# Changing a minibinder against ribosomal protein L7ae, one residue at a time

The target was the 50S ribosomal protein L7ae from Clostridia, a member of a family of RNA-binding proteins.

Target sequence: MNHNKALNLLGFAQRAGKIISGEACTAFIKQKKVFLIILAQDASDNTKNQIIPLCRQYKIPFLELGSKIDLGISIGKSPRAVIGVLEKNFADAIWKTFY

The starting design was a helical minibinder of 93 residues: HISREFRRFVRKIERILREMRRVGRRNPERRSELFVEALELFADMKEVLNASQRRIFDRLFPRAIKRYDTIKDADEAVDVLENMLEELRRAVA

Predicted starting complex, target first:
């Protein structure tokens, strides 16, 4: 249920140019250019083991949401295991759908 | 195999750069979308780079990300990405 609201917000953020996805996310985390990381629930263990410790190290909040296919569709792209939200207002709005 | 995949990434990035020039200054949200799409392709491309290219990538990619917040117009954005692409191209030989 809340997944639909969060996925719609990702679509808006993508249209505003405030979404990074895929392998680029690690560099954005390290430079603290990302305000929220979204992980697909079906992301591989290798991906989660790479991304989650990095988020913790750089104090970036993260959520698990949807499938790789769901995340890809939300931003108009192929399946995505990792999405980064590049603007705080979008990140806060998405976070609010969970808490 | 590697050089073929590298050239495929180059073509995709070049199409984005052309679209960024076409969009110009009048659609900053579309410009930002295209810029981050190019950065995604550069990051994906890293897997098919040779050792010399990887050293260049590791030096330039963080600078491109740093410029994300400060880029004012499409010409500046294209220049940043074109410079990185040209450096990687030269290191193929």
């Amino acid at each position: 249920m809340n997944h639909n609201k969060a996925l719609n917000l990702l679509g808006f953020a993508q249209r505003a140019g405030k979404i990074i996805s895929g392998e680029a996310c690690t560099a954005f985390i390290k430079q603290k250019k990302v305000f929220l990381i979204i992980l697909a629930q079906d992301a591989s263990d290798n991906t989660k083991n790479q991304i989650i410790p990095l988020c913790r190290q750089y104090k970036i909040p993260f959520l698990e949401l949807g499938s790789k296919i769901d995340l890809g569709i939300s931003i108009g792209k192929s399946p995505r295991a990792v999405i980064g939200v590049l603007e705080k207002n979008f990140a806060d709005a998405i976070w609010k759908t969970f808490y | 195999h590697i050089s073929r995949e590298f050239r495929r990434f180059v073509r995709k990035i070049e199409r984005i750069l052309r679209e960024m020039r076409r969009v110009g200054r009048r659609n900053p949200e579309r410009r930002s979308e295209l810029f981050v799409e190019a950065l995604e392709l550069f990051a994906d491309m890293k897997e098919v780079l040779n050792a010399s290219q990887r050293r260049i990538f590791d030096r330039l990619f963080p600078r491109a990300i740093k410029r994300y917040d400060t880029i004012k117009d499409a010409d500046e954005a294209v220049d940043v990405l074109e410079n990185m692409l040209e450096e990687l191209r030269r290191a193929v030989a």

The site on the target included a strand (I19, I20, S21), neighboring helical stretches (Q14 to A16, and E23, A24, A27, F28, Q31) and several loop residues (G17, K18, K33, K77, R80, L86).

Each candidate made one change to the template, meaning the best design up to that point. All structures and outcomes came from computation, and none from experiment.

## 1. E40F

For the E40F variant, binding to the target was predicted to deteriorate. E40, in the binder's second helix, had no steady contact with the target, and with phenylalanine there the binder could not be placed reliably. The change traded a negative charge for an aromatic ring, but no contact explained the result.

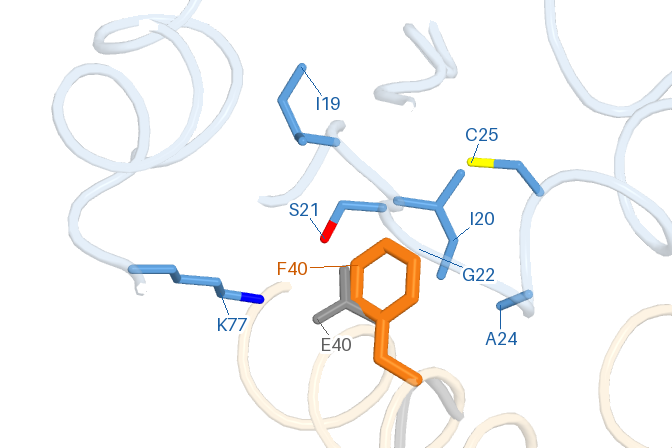
E40F laid onto the template's pose, with the old side chain gray, the new one orange and target residues, including I20, S21 and K77, blue. These views use one predicted model apiece and draw its polar contacts as dashes; the text goes by what most predictions agree on, which may be fewer bonds.

## 2. E40D

Applied to the template, E40D was computed to disfavor binding. Aspartate kept the charge on a side chain one carbon shorter, yet gave no dependable pose. Negative charge alone was apparently not enough at this position.

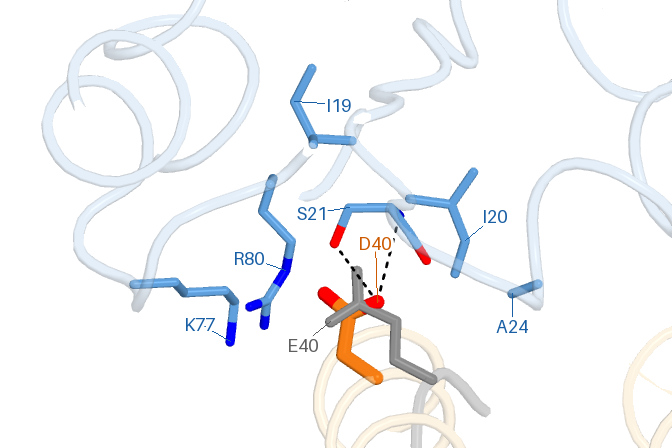
E40D beside target residues I20, S21, K77 and R80.

## 3. E40Y

As a result of E40Y, predicted affinity decreased. Tyrosine offered a ring with a hydroxyl capable of hydrogen bonding, but it left the binder's placement uncertain, as phenylalanine had.

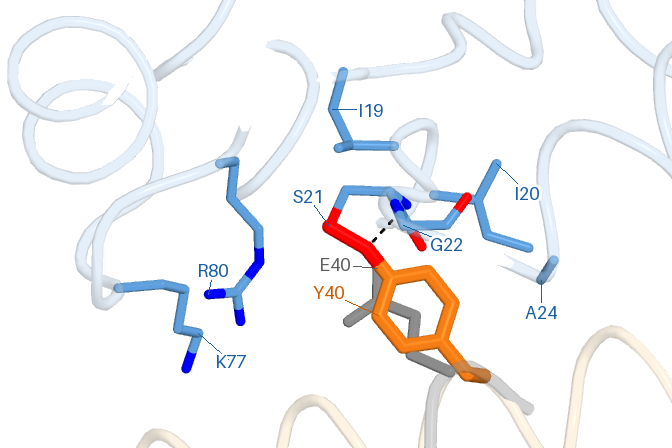
E40Y with target residues S21, A24, K77 and R80.

## 4. V36D

With V36D, modelled binding suffered. V36 sat one helical turn before E40 and had no consistent partner on the target. Exchanging its small hydrophobic side chain for an acid produced no trustworthy complex, so the cause remained open.

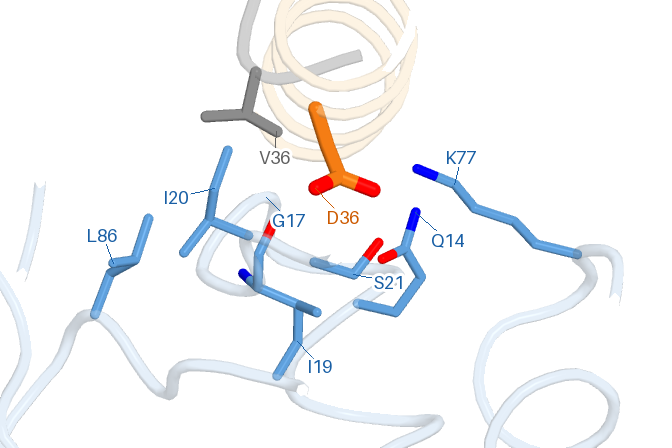
V36D laid onto the template's pose near target residues G17, I19 and I20.

## 5. S32T

For the S32T variant, binding was expected to weaken. Threonine kept the hydroxyl of this second-helix serine and added a methyl branch, which helices generally tolerate less well. The contacts offered no explanation, since S32 had no steady ones and the variant had no reliable pose.

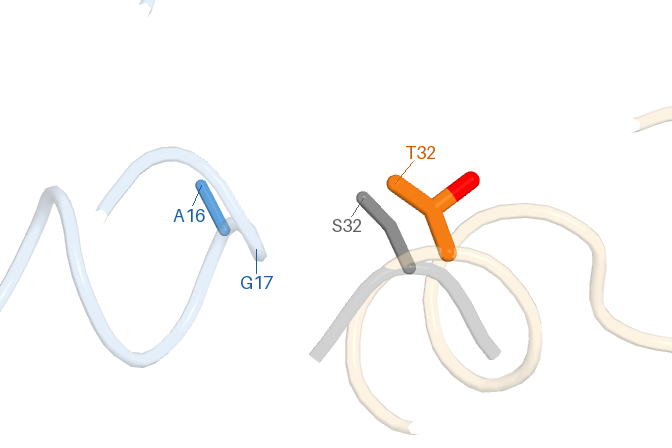
S32T next to target residues A16 and G17.

## 6. E40K

Introduced into the template, E40K disfavored binding in the prediction. Lysine reversed the charge while keeping a long, flexible side chain, and the binder found no clear position. Length and polarity alone did not seem to replace glutamate.

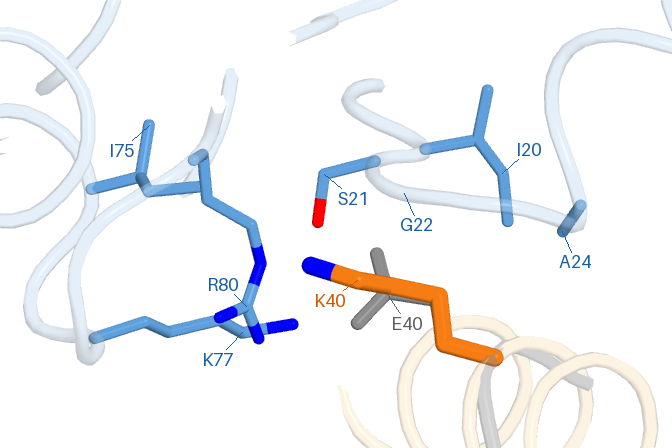
E40K overlaid on the template's pose, with target residues I75, K77 and R80.

## 7. E40H

Following E40H, computed affinity fell. Histidine can donate and accept hydrogen bonds, but its compact ring lacks glutamate's negative charge. The modelled complex was too uncertain to assign it any contacts.

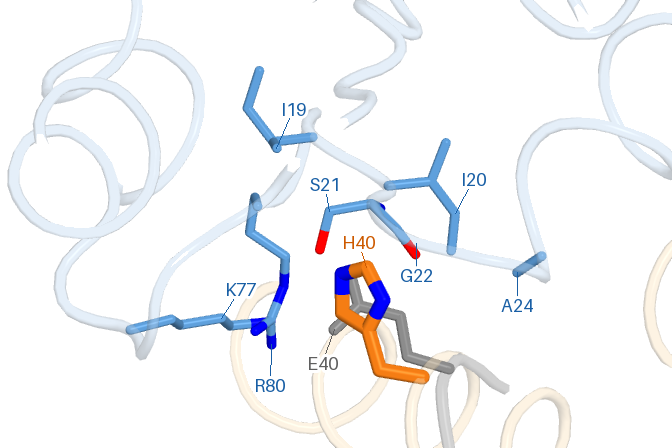
E40H laid onto the template's pose beside target residues S21, K77 and R80.

## 8. V36W

In the case of V36W, predicted binding suffered. Tryptophan supplied much more hydrophobic surface than valine, yet no convincing interface formed. It may have been too bulky, though no contact confirmed this.

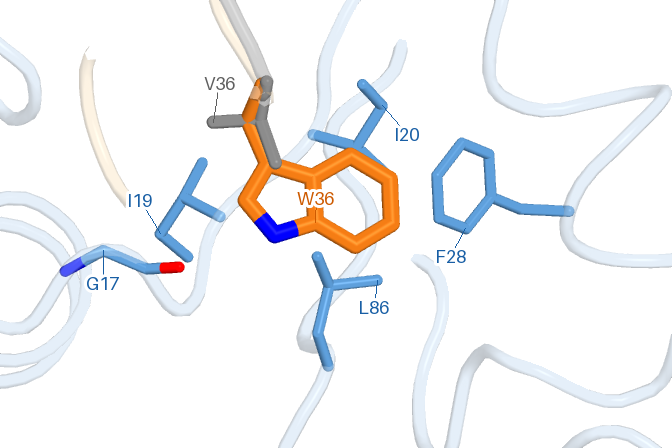
V36W overlaid on the template's pose among target residues I20, F28 and L86.

## 9. P62L

For the P62L variant, modelled binding deteriorated. P62 lay in the binder's third helix without a steady target contact. Leucine usually suits a helix better than proline does, but here it gave no dependable pose, and the loss went unexplained.

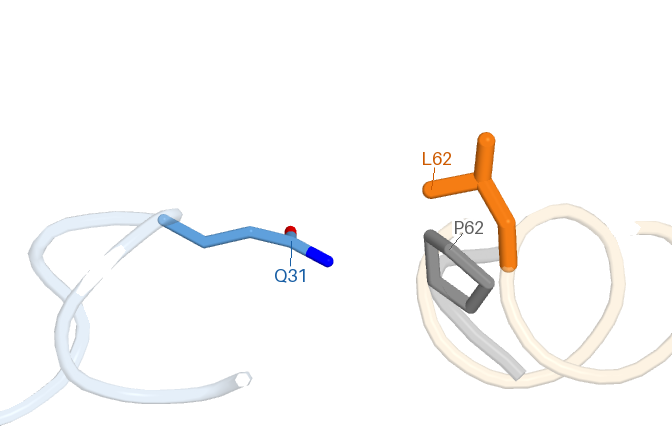
P62L laid onto the template's pose near target residue Q31.

## 10. L39Y

Applied to the template, L39Y was predicted to disfavor binding. L39, in the second helix, had no consistent hold on the target. With the larger, more polar tyrosine the binder could not be positioned with confidence, leaving no contacts to interpret.

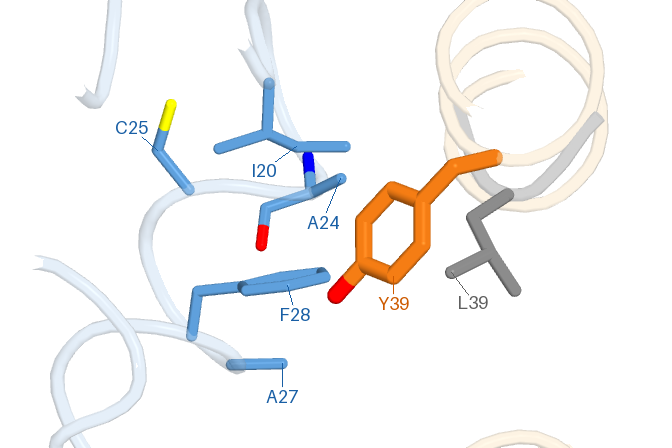
L39Y overlaid on the template's pose, with target residues I20, A24 and F28.

## 11. E40V

As a result of E40V, expected affinity decreased. Valine removed both the charge and the reach of glutamate, and no reliable complex emerged. The starting design remained the template.

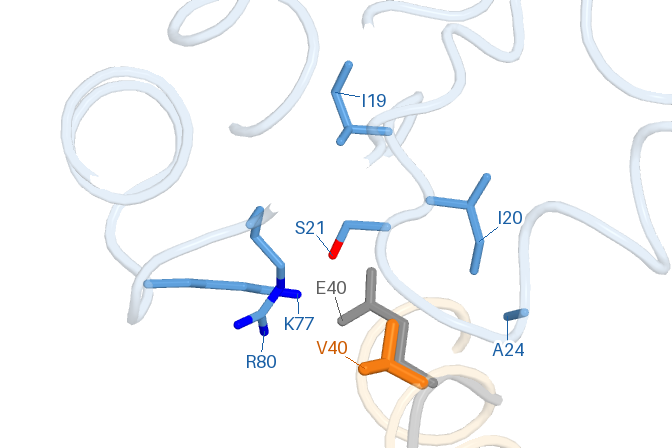
E40V laid onto the template's pose near target residues I20, S21, K77 and R80.

## 12. E37D

With E37D, predicted binding improved greatly. E37, in the second helix, had made no steady contact, whereas D37 formed a salt bridge with target K77. The binder's V36 also came to rest against target I20.

Since the charge was unchanged, the gain probably came from geometry: a shorter, less flexible acid may have met the lysine while letting the helix settle against the target's strand. E37D was carried forward.

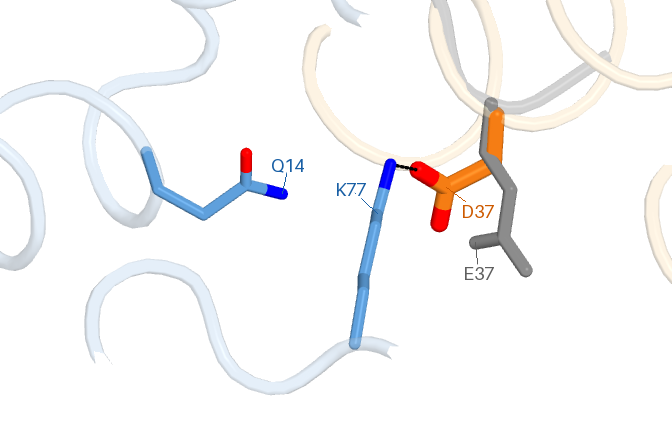
E37D with target residues Q14 and K77.

## 13. I65V

For the I65V variant, binding was predicted to improve. In the third helix, I65 had packed against target A27, F28, Q31 and K33, and valine kept the same neighbors with one carbon fewer. The binder's K66 gained a backbone hydrogen bond to target Q31, suggesting that the smaller side chain let the helix sit closer. I65V joined E37D in the template.

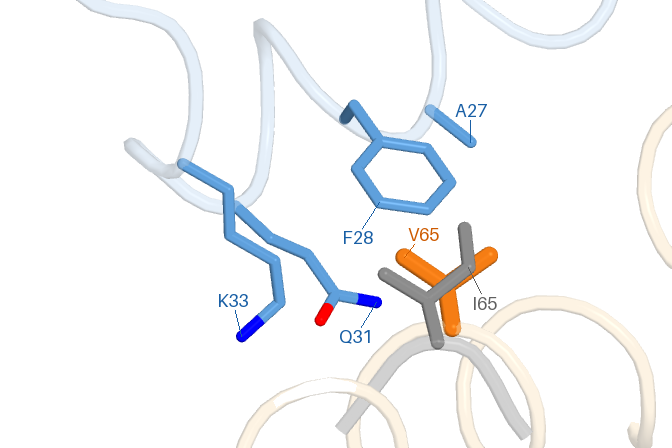
I65V among target residues A27, F28, Q31 and K33.

## 14. F61V

Applied to the template, F61V strongly disfavored modelled binding. The ring of F61, in the third helix, had rested on target A27. In the variant the binder adopted a different pose, with V61 against target F12. An alanine leaves room for a large partner, and valine was probably too small to fill it. The template kept F61.

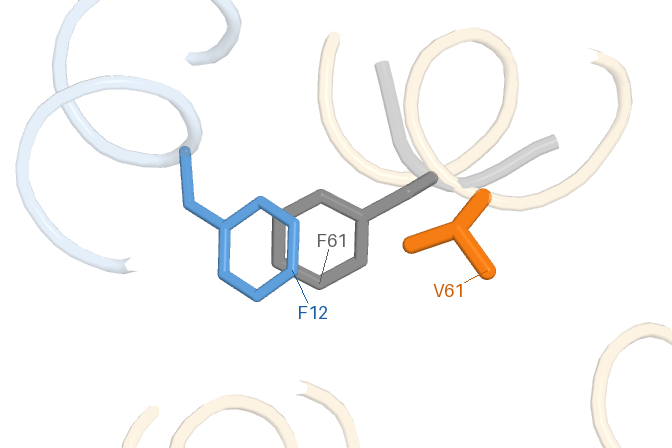
F61V beside target residue F12, with the old binder laid onto the new pose.

## 15. D69W

As a result of D69W, computed affinity dropped sharply. D69, in a binder loop, had formed a salt bridge with target K33. Tryptophan could not supply that charge pairing, and the binder lost its well-defined pose. The missing acid, the added bulk or both may have been responsible, and the change was discarded.

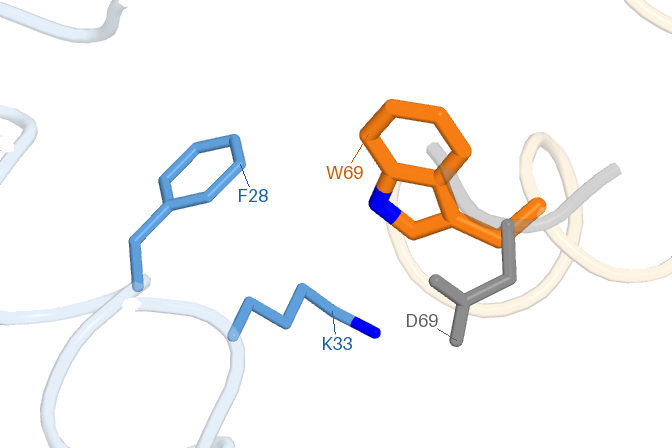
D69W laid onto the template's pose near target residues F28 and K33.

## 16. A43T

In the case of A43T, predicted binding was essentially unaffected. A43, in the second helix, had touched target E23 and A24, while threonine touched only A24. Meanwhile the binder's K46 gained a salt bridge with target E23. The gain and loss may have offset each other, a reminder that a new salt bridge need not improve a design. The template kept A43.

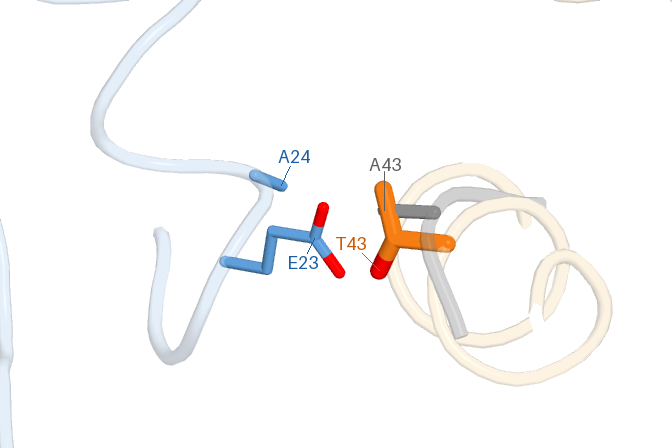
A43T next to target residues E23 and A24.

## 17. E40V

For the E40V variant, now made alongside E37D and I65V, modelled binding deteriorated severely. In this template E40 lay against target I20 and S21, hydrogen-bonded to the backbone and side chain of S21, and formed salt bridges with target K77 and R80. Valine's side chain could make none of those polar interactions, and no credible pose remained.

The same change had cost less in candidate 11, probably because E40 then had no steady contacts to lose. Glutamate was retained.

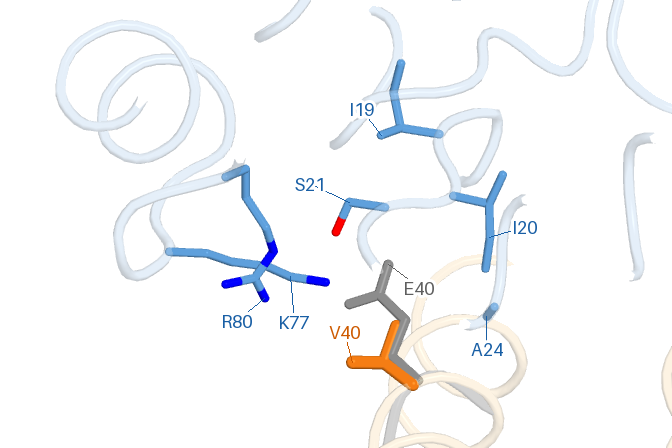
E40V overlaid on the template's pose, with target residues I20, S21, K77 and R80.

## 18. E33R

Introduced into the template, E33R was computed to disfavor binding heavily. E33, in the second helix, had hydrogen-bonded to target Q14, and with arginine the binder could no longer be placed reliably. Besides removing that hydrogen-bond acceptor, the change brought positive charge toward a site rich in lysine and arginine, which plausibly repelled it. E33 stayed.

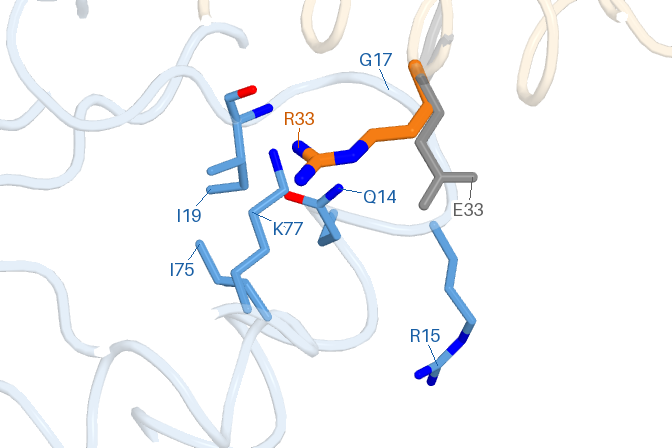
E33R laid onto the template's pose near target residues Q14, R15 and K77.

## 19. V36N

As a result of V36N, predicted affinity increased. V36 had packed against target I20, whereas asparagine made hydrogen bonds to the backbone of target G17 and I19. The binder's E33 also gained packing against target Q14.

A small neutral amide can both donate and accept hydrogen bonds, which probably suited this exposed backbone. Aspartate lacks the donor and tryptophan is far larger, although both were tried only on the starting design, so the comparison was indirect. V36N was kept.

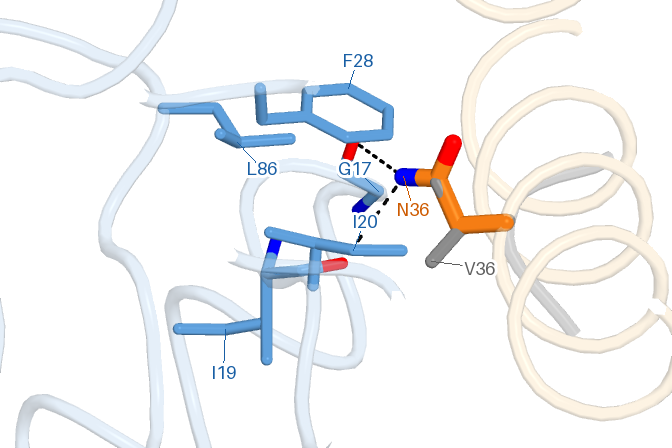
V36N with target residues G17, I19 and I20.

## What the predictions favored for this target

The best design combined V36N, E37D and I65V. It was predicted to bind far better than the start, and its interface was modelled with confidence.

Final sequence: HISREFRRFVRKIERILREMRRVGRRNPERRSELFNDALELFADMKEVLNASQRRIFDRLFPRAVKRYDTIKDADEAVDVLENMLEELRRAVA

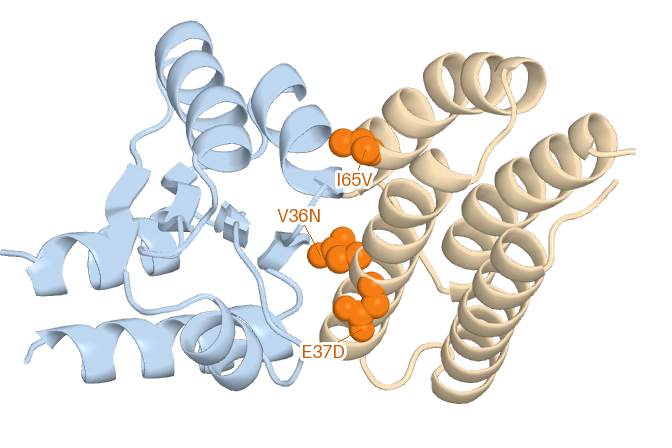
The whole final complex, with the target pale blue, the binder pale orange and the changed side chains N36, D37 and V65 as orange spheres.

The predictions favored a binder that met the target's basic loop residues with acids of suitable length. On the second helix, that meant a short aspartate at 37 for target K77 and a longer glutamate at 40 for target S21, K77 and R80. In the loop after the third helix, it meant an aspartate at 69 for target K33. Hydrogen bonds complemented these charges, with glutamate at 33 facing target Q14 and asparagine at 36 facing the backbone of target G17 and I19.

Against the target helix bearing A24, A27 and F28, the models favored hydrophobic side chains matched to the available room: a large ring at binder position 61, a compact valine at 65, and alanine or threonine at 43. The binder's L39 and Y68 also lay against target F28, with Y68 reaching target L86 and the backbone of G17, while binder P62 and K66 made backbone hydrogen bonds to target Q31.

The predictions argued most strongly against replacing E40, reversing the charge at 33, exchanging the acid at 69 for a bulky ring and shrinking F61. On the starting design they also disfavored large aromatics at 36 and 39, an acid at 36, threonine at 32 and leucine at 62. Every predicted gain came from a modest change in side-chain length or polarity, and none from introducing a large residue.